Q: What surface of the target does this binder cover?

A: It covers a patch on an Actinomycetes integrase, possibly a single domain of the protein, where helices and loops present a mix of hydrophobic side chains, charged groups and exposed backbone.

Q: The target sequence is: MAACKAVRGMTREELLALPVAVDLDTANKALTIGRSTGYALAKRGEYPVTVLKLGNAYRVVTEELHRLLGVTVGGGAGGTGLAA

The starting design, a 90-residue minibinder, is: MSEDLKEIAKMLEELYNKMDELSPEEQEKSLKDIAKAMKELLKKDPDEDDELYELIKDLAENMEEAIENGVSPRIVAITHLTIFIKILSR

This is the structural model for those sequences.
Amino acid sequence: MAACKAVRGMTREELLALPVAVDLDTANKALTIGRSTGYALAKRGEYPVTVLKLGNAYRVVTEELHRLLGVTVGGGAGGTGLAA
Amino acid sequence: MSEDLKEIAKMLEELYNKMDELSPEEQEKSLKDIAKAMKELLKKDPDEDDELYELIKDLAENMEEAIENGVSPRIVAITHLTIFIKILSR
């Protein structure tokens, strides 16, 4: 473990430990997006998950990070939204 | 550039849908090839909106750095695919 130098976004454990909402810097780390790139995407409305602007800060709902990154409980059945 | 961006998104989508059939090395190479394609399209149309040009350049670099830093190719692919879908949906 100590010899691993690879920079990864966040581990499954780290993602599950995040508070309900996080700042943009934290979301960027989870998504492996550079800080300036993340800011530009958020400003353009093109960030990969929903971004809320609260005053001068952007906030990201952690559950959306979990969904995009596949961090939900494994073996989830899904398949319930087939009706339009 | 819009048509070129659609091609990039298609490449990402095809890679994402086929990832289980590829080795990790093939996944990484495919992402690097896509990043290279993004850089090539920037050479062809350099007078586009400077903001979009910078964004595409940054995204290509972001993909390459993430792979070199050991980020899962699946995470890199879904993140960037989602971004491109949003860019194209505007």

How do they meet, and what is the evidence?

A: Structures and effects alike come from a computer model's assessment of the interface, with nothing measured in a lab. The binder's third helix runs past target T32, T37, L41 and R44, while its fourth lies against target I33, E46, Y47, P48 and L69. Each mutant is compared with the working design, meaning the best so far.

Q: What does E51→D/D58→A do?

A: Predicted binding is essentially unchanged, so the starting design stays. Shortening these third-helix residues costs the salt bridge from position 51 to target R44 and most of the contact between position 58 and target T37. Neither interaction seems essential.

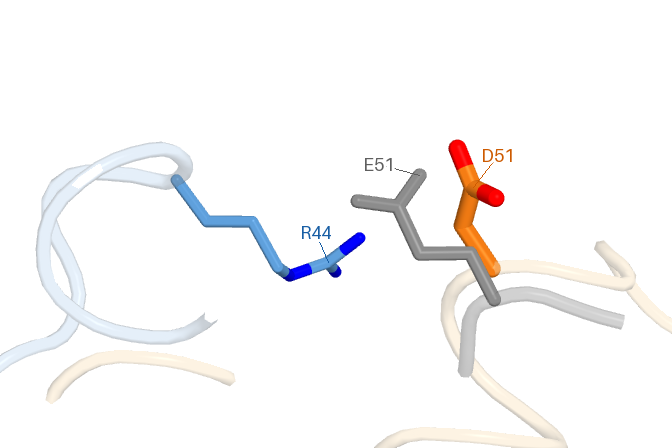
E51→D beside target R44, with the old side chain gray, the new one orange and target residues blue. Only one of the repeated predictions is pictured each time, with dashes for its possible hydrogen bonds; only those that persist from model to model count as bonds in the text.

Q: And L55→Y/N62→S/V71→T?

A: Predicted binding is much weaker. Binder Y55 adds a hydrogen bond to target E46, but S62 keeps only the backbone bond to target T32, giving up I33 and G34. In the binder's loop, T71 loses target R8, and the salt bridge to target R44 also goes. These losses may outweigh the new bond.

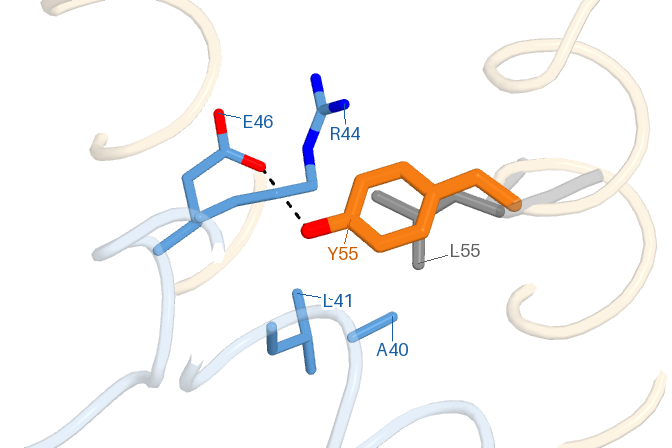
L55→Y near target A40, L41, R44 and E46, with the old binder laid onto the new pose.

Q: How does L52→I/A66→M fare?

A: The predicted effect is strongly negative. Binder position 52 only grazes target R44 either way, while M66 now rests against target T32. Binder V71 loses that same threonine and binder N62 loses its bond to target G34, so the larger methionine may crowd this part of the interface.

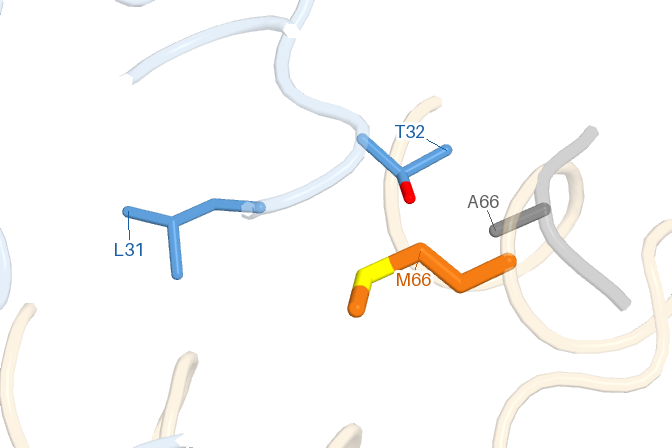
A66→M beside target L31 and T32.

Q: What about D58→N/T82→I/I83→K/K86→R?

A: This mutant is predicted to impair binding severely. It has no reliable placement on the target, so its contacts are unknown. Binder I83 normally sits against target L41 and P48, and a charge on that hydrophobic surface is a plausible cause, though it is not tested alone.

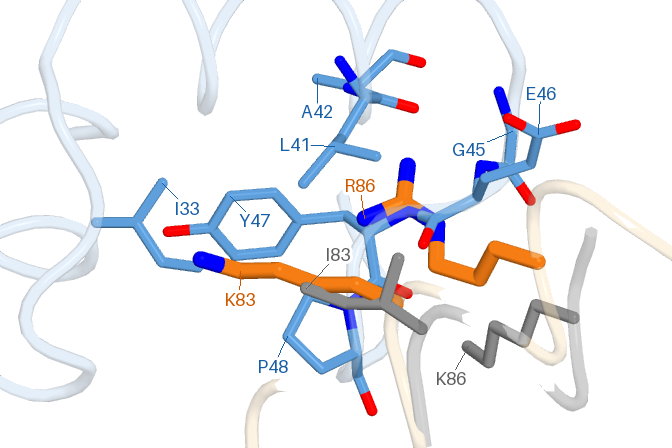
K86→R/I83→K near target L41, E46, Y47 and P48, with the mutant laid onto the earlier design's pose.

Q: What happens with L55→I/A66→E/T79→I/K86→R?

A: Predicted binding is reduced. Binder E66 hydrogen-bonds to target T32, I79 trades target I33 for L31, L68 and L69, and I55 shifts from target R44 toward T37 and A40. Binder R86 preserves the lysine's contacts. Meanwhile binder N62 loses target I33 and G34, again suggesting that a larger residue at 66 may disturb it.

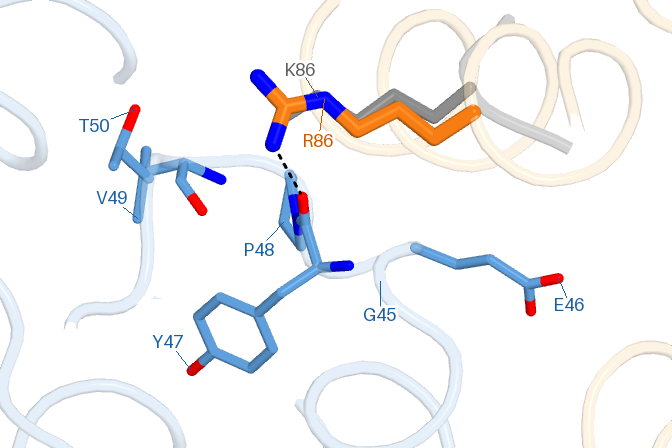
K86→R beside the target stretch from G45 to T50.

Q: And E51→K/A66→I/T82→M/K86→R?

A: The predicted effect is negative. Binder I66 gains target T32, M82 adds target L68, and R86 retains the backbone bond to target Y47. However, K51 replaces the salt bridge to target R44 with a like charge. That reversal or the bulk at 66 could be responsible.

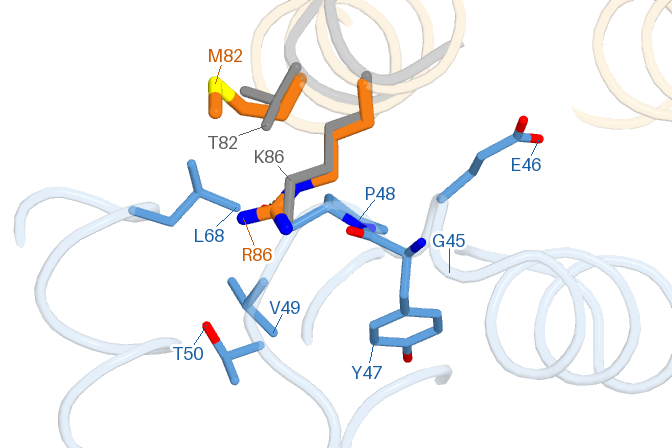
K86→R/T82→M near target E46, Y47, P48, V49 and L68.

Q: What does L5→Y/N62→D give?

A: Predicted binding is stronger, and this becomes the working design. Binder D62 keeps target I33 and the backbone bond to G34, and exchanges the bond to target T32 for one to T37. A carboxylate accepts hydrogen bonds well from backbone amides and hydroxyls, which may explain the gain. Binder Y5, in the first helix, makes no lasting target contact, but an indirect contribution remains possible.

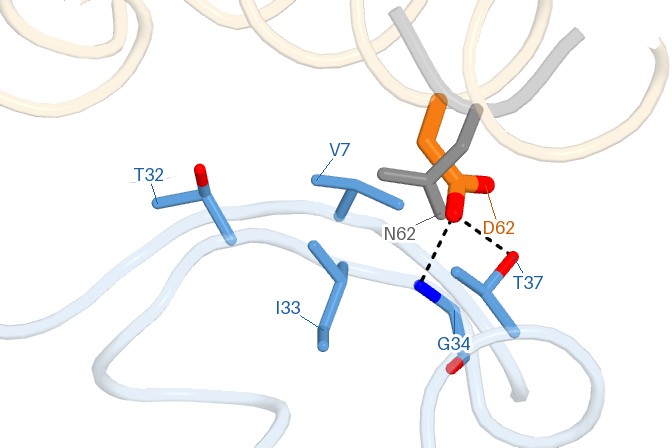
N62→D among target V7, T32, I33, G34 and T37.

Q: From there, what does L59→M/R74→G do?

A: The predicted effect is about neutral, and neither mutation is kept. Binder M59 loosens the contact with target T37, and G74 merely brushes target L82. New contacts from binder I78 to target L68 and from binder T79 to the backbone of target L31 may compensate.

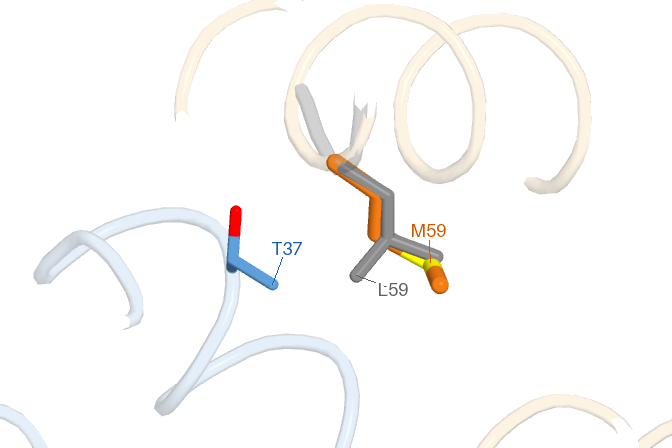
L59→M beside target T37.

Q: How about L55→M/D62→N/V76→A/I87→L?

A: Predicted binding is greatly reduced. Binder M55 adds target A40, L87 adds target L41, and A76 drops a faint contact. N62 loses the bonds to target G34 and T37, and binder K86 no longer lies against target Y47 and P48. Both losses probably matter, though the mutations' shares cannot be separated.

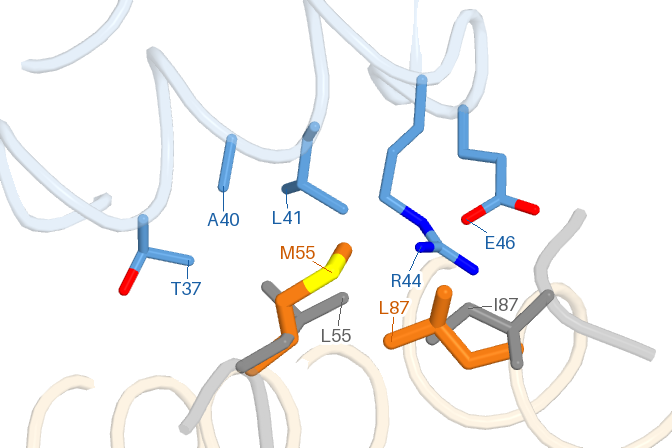
L55→M/I87→L near target T37, A40, L41, R44 and E46.

Q: And E51→L/D58→F/V76→T/K86→E?

A: These are predicted to impair binding greatly. Binder L51 and T76 remain marginal, and F58 settles against target S36 and T37. E86 loses target Y47 and P48, including the backbone bond, and puts an acid beside target E46. Repulsion and lost packing there are a likely explanation.

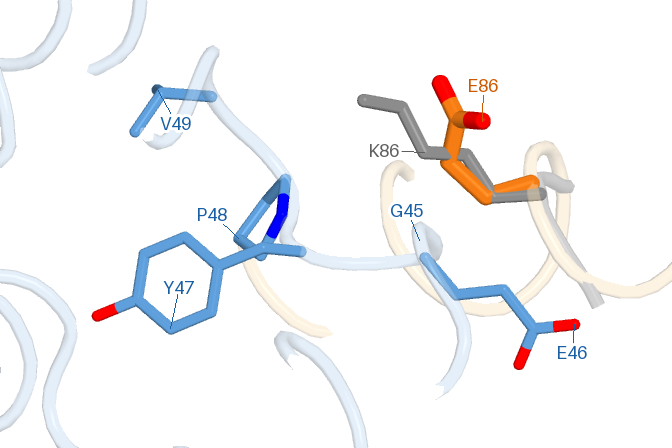
K86→E beside target G45, E46, Y47, P48 and V49.

Q: What comes of D62→N/I75→V/V76→Y/I78→T?

A: Predicted binding is far weaker. On the fourth helix, V75 retains target L69, while Y76 and T78 make fuller contact with target T32 and L68, respectively. Binder N62 still bonds to target T37 but loses I33 and G34. This fits a preference for aspartate, although the bulky tyrosine could also contribute.

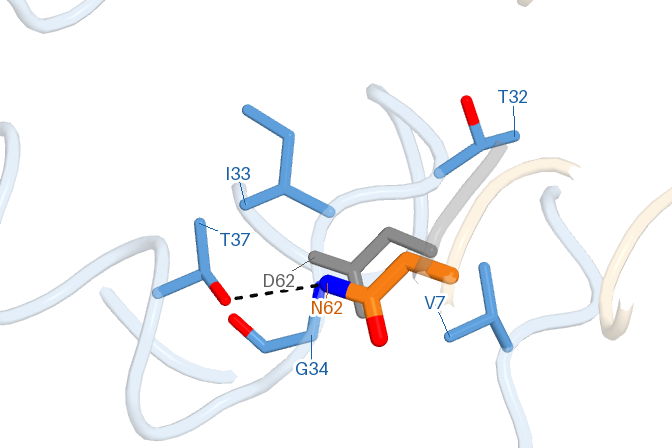
D62→N among target V7, T32, I33, G34 and T37.

Q: What about E51→D/L52→D/N69→Q/I85→E?

A: The predicted effect is positive, and all four mutations enter the working design. Binder D52 forms a salt bridge with target R44, which leucine hardly reaches. Q69, longer than asparagine, replaces a backbone bond to target V7 with bonds to A6 and R8. Salt bridges also appear from binder D62 to target R8 and from binder E65 to target K5. Binder D51 and E85 have little or no contact, so 52 and 69 seem the likelier contributors.

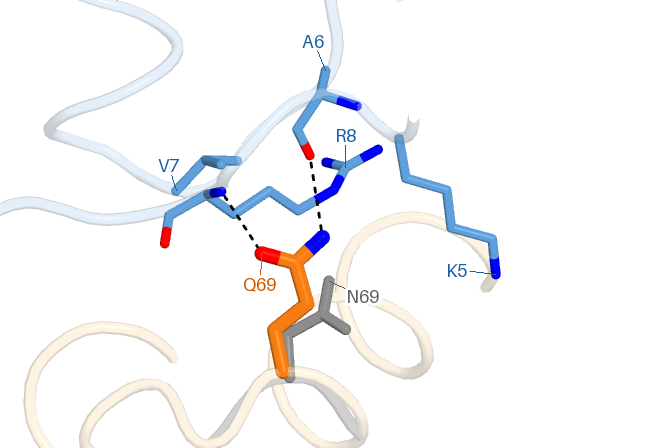
N69→Q beside target K5, A6, V7 and R8.

Q: How does Q27→R/R74→G/I75→T compare?

A: Predicted binding is improved, making this the working design. Binder T75 keeps target L69, adds T32 and hydrogen-bonds to the backbone of target L82, plausibly because threonine offers a hydroxyl alongside its methyl group. Binder T79 also bonds to the backbone of target L31. Neither R27 nor G74 steadily contacts the target, and R74→G appears earlier in a neutral mutant, which points toward T75 without isolating it.

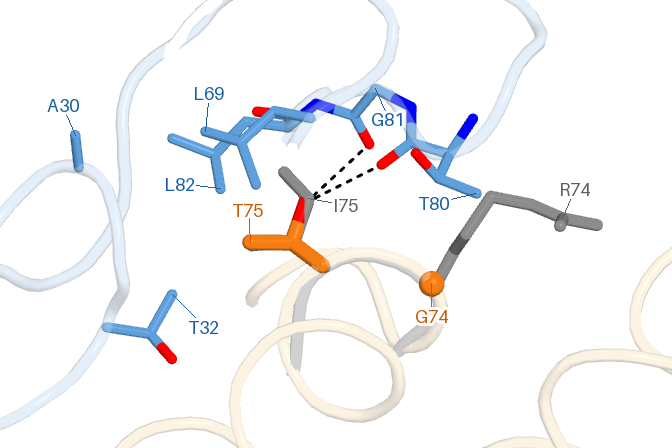
I75→T/R74→G near target A30, T32, L69 and L82.

Q: And L55→M/D62→Y/I83→Y/I87→V?

A: The predicted effect is strongly negative, with no dependable bound arrangement to inspect. Tyrosine removes the binder carboxylate that engages target R8, G34 and T37, and the other tyrosine may be too large for the place against target L41 and P48. Both explanations are inferred from the old contacts.

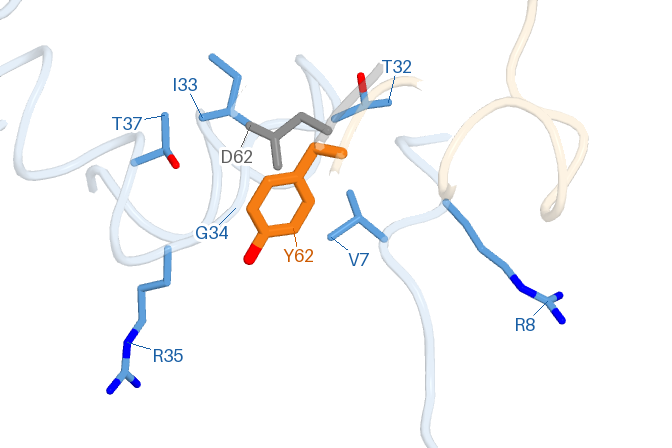
D62→Y near target R8, T32, I33, G34 and T37.

Q: What does Y16→A/M19→V/S72→M do?

A: It is predicted to impair binding. Binder loop position 72 goes from skimming the target's tail, G81 to A84, to skimming target M10. Positions 16 and 19 have no steady target contact. The contacts explain little here, though smaller first-helix residues might weaken the binder's own fold.

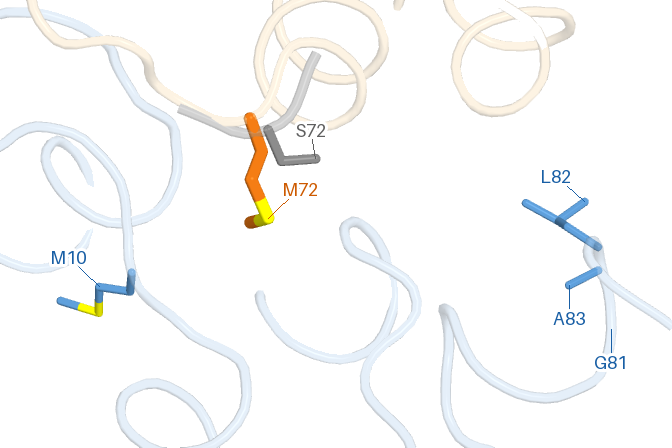
S72→M near target M10, G81, L82 and A83.

Q: What about L59→M/S72→M?

A: Predicted binding is weaker. Binder M72 lies against target G9 and M10, while M59 eases off target T37. Binder D62 and E65 both lose target R8, including the aspartate's salt bridge. Since L59→M also occurs in a neutral mutant, M72 is the likelier cause.

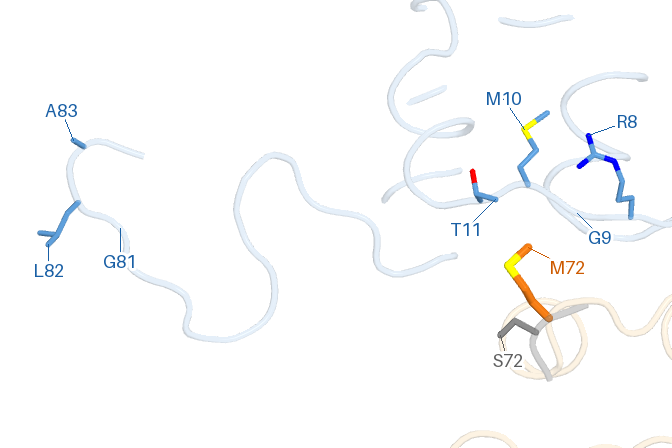
S72→M near target R8, G9, M10 and L82.

Q: And A60→I/S72→M/V76→H?

A: Predicted binding is sharply reduced. Binder H76 gains a hydrogen bond to target T32, but M72 scarcely reaches target M10, and binder Q69 loses its packing against target R8. I60 makes no steady target contact. These small shifts do not explain so large a drop, though the added bulk may strain the fit.

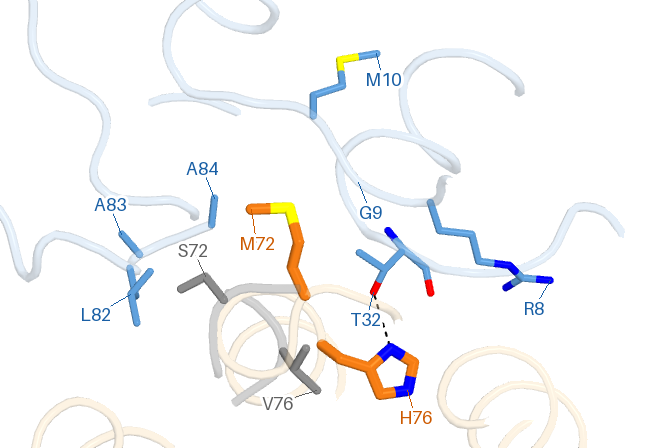
S72→M/V76→H near target R8, M10, T32 and L82.

Q: Which design is best overall?

A: It carries L5→Y/Q27→R/E51→D/L52→D/N62→D/N69→Q/R74→G/I75→T/I85→E. Its predicted binding is much stronger than the starting design's, and its interface is modelled with confidence.

Its sequence is: MSEDYKEIAKMLEELYNKMDELSPEEREKSLKDIAKAMKELLKKDPDEDDDDYELIKDLAEDMEEAIEQGVSPGTVAITHLTIFEKILSR

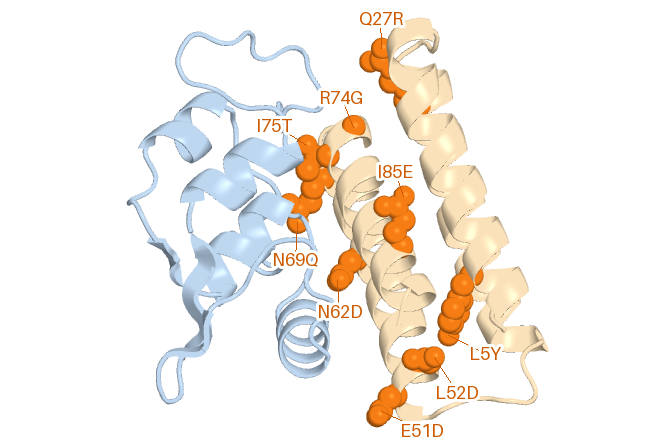
The final complex, with the target pale blue, the binder pale orange and side chains that differ from the start as orange spheres.

Q: What does this target want from a binder?

A: On the binder's third helix, the predictions favor acids facing the target's basic residues: D52 for target R44, E65 and E68 for target K5, and D62 for target R8, with hydrogen bonds to target G34 and T37. They also favor glutamine at 69 to reach the target backbone, and retain leucines at 55 and 59 against target L41 and T37.

Further along, the favored binder has V71 against target R8 and T32, and threonines at 75 and 79 that both pack and bond to backbone. Binder I78, T82 and I83 cover the hydrophobic surface of target L68, P48 and L41. Binder K86 and R90 supply positive charge beside target E46, with the lysine bonding to the backbone of target Y47.

The predictions disfavor mutants that replace binder D62, put lysine or tyrosine at 83, place an acid at 86, or add bulk at 66, 72 or 76, even when the larger residue gains a contact. Because every mutant combines several mutations, each of these preferences remains an inference.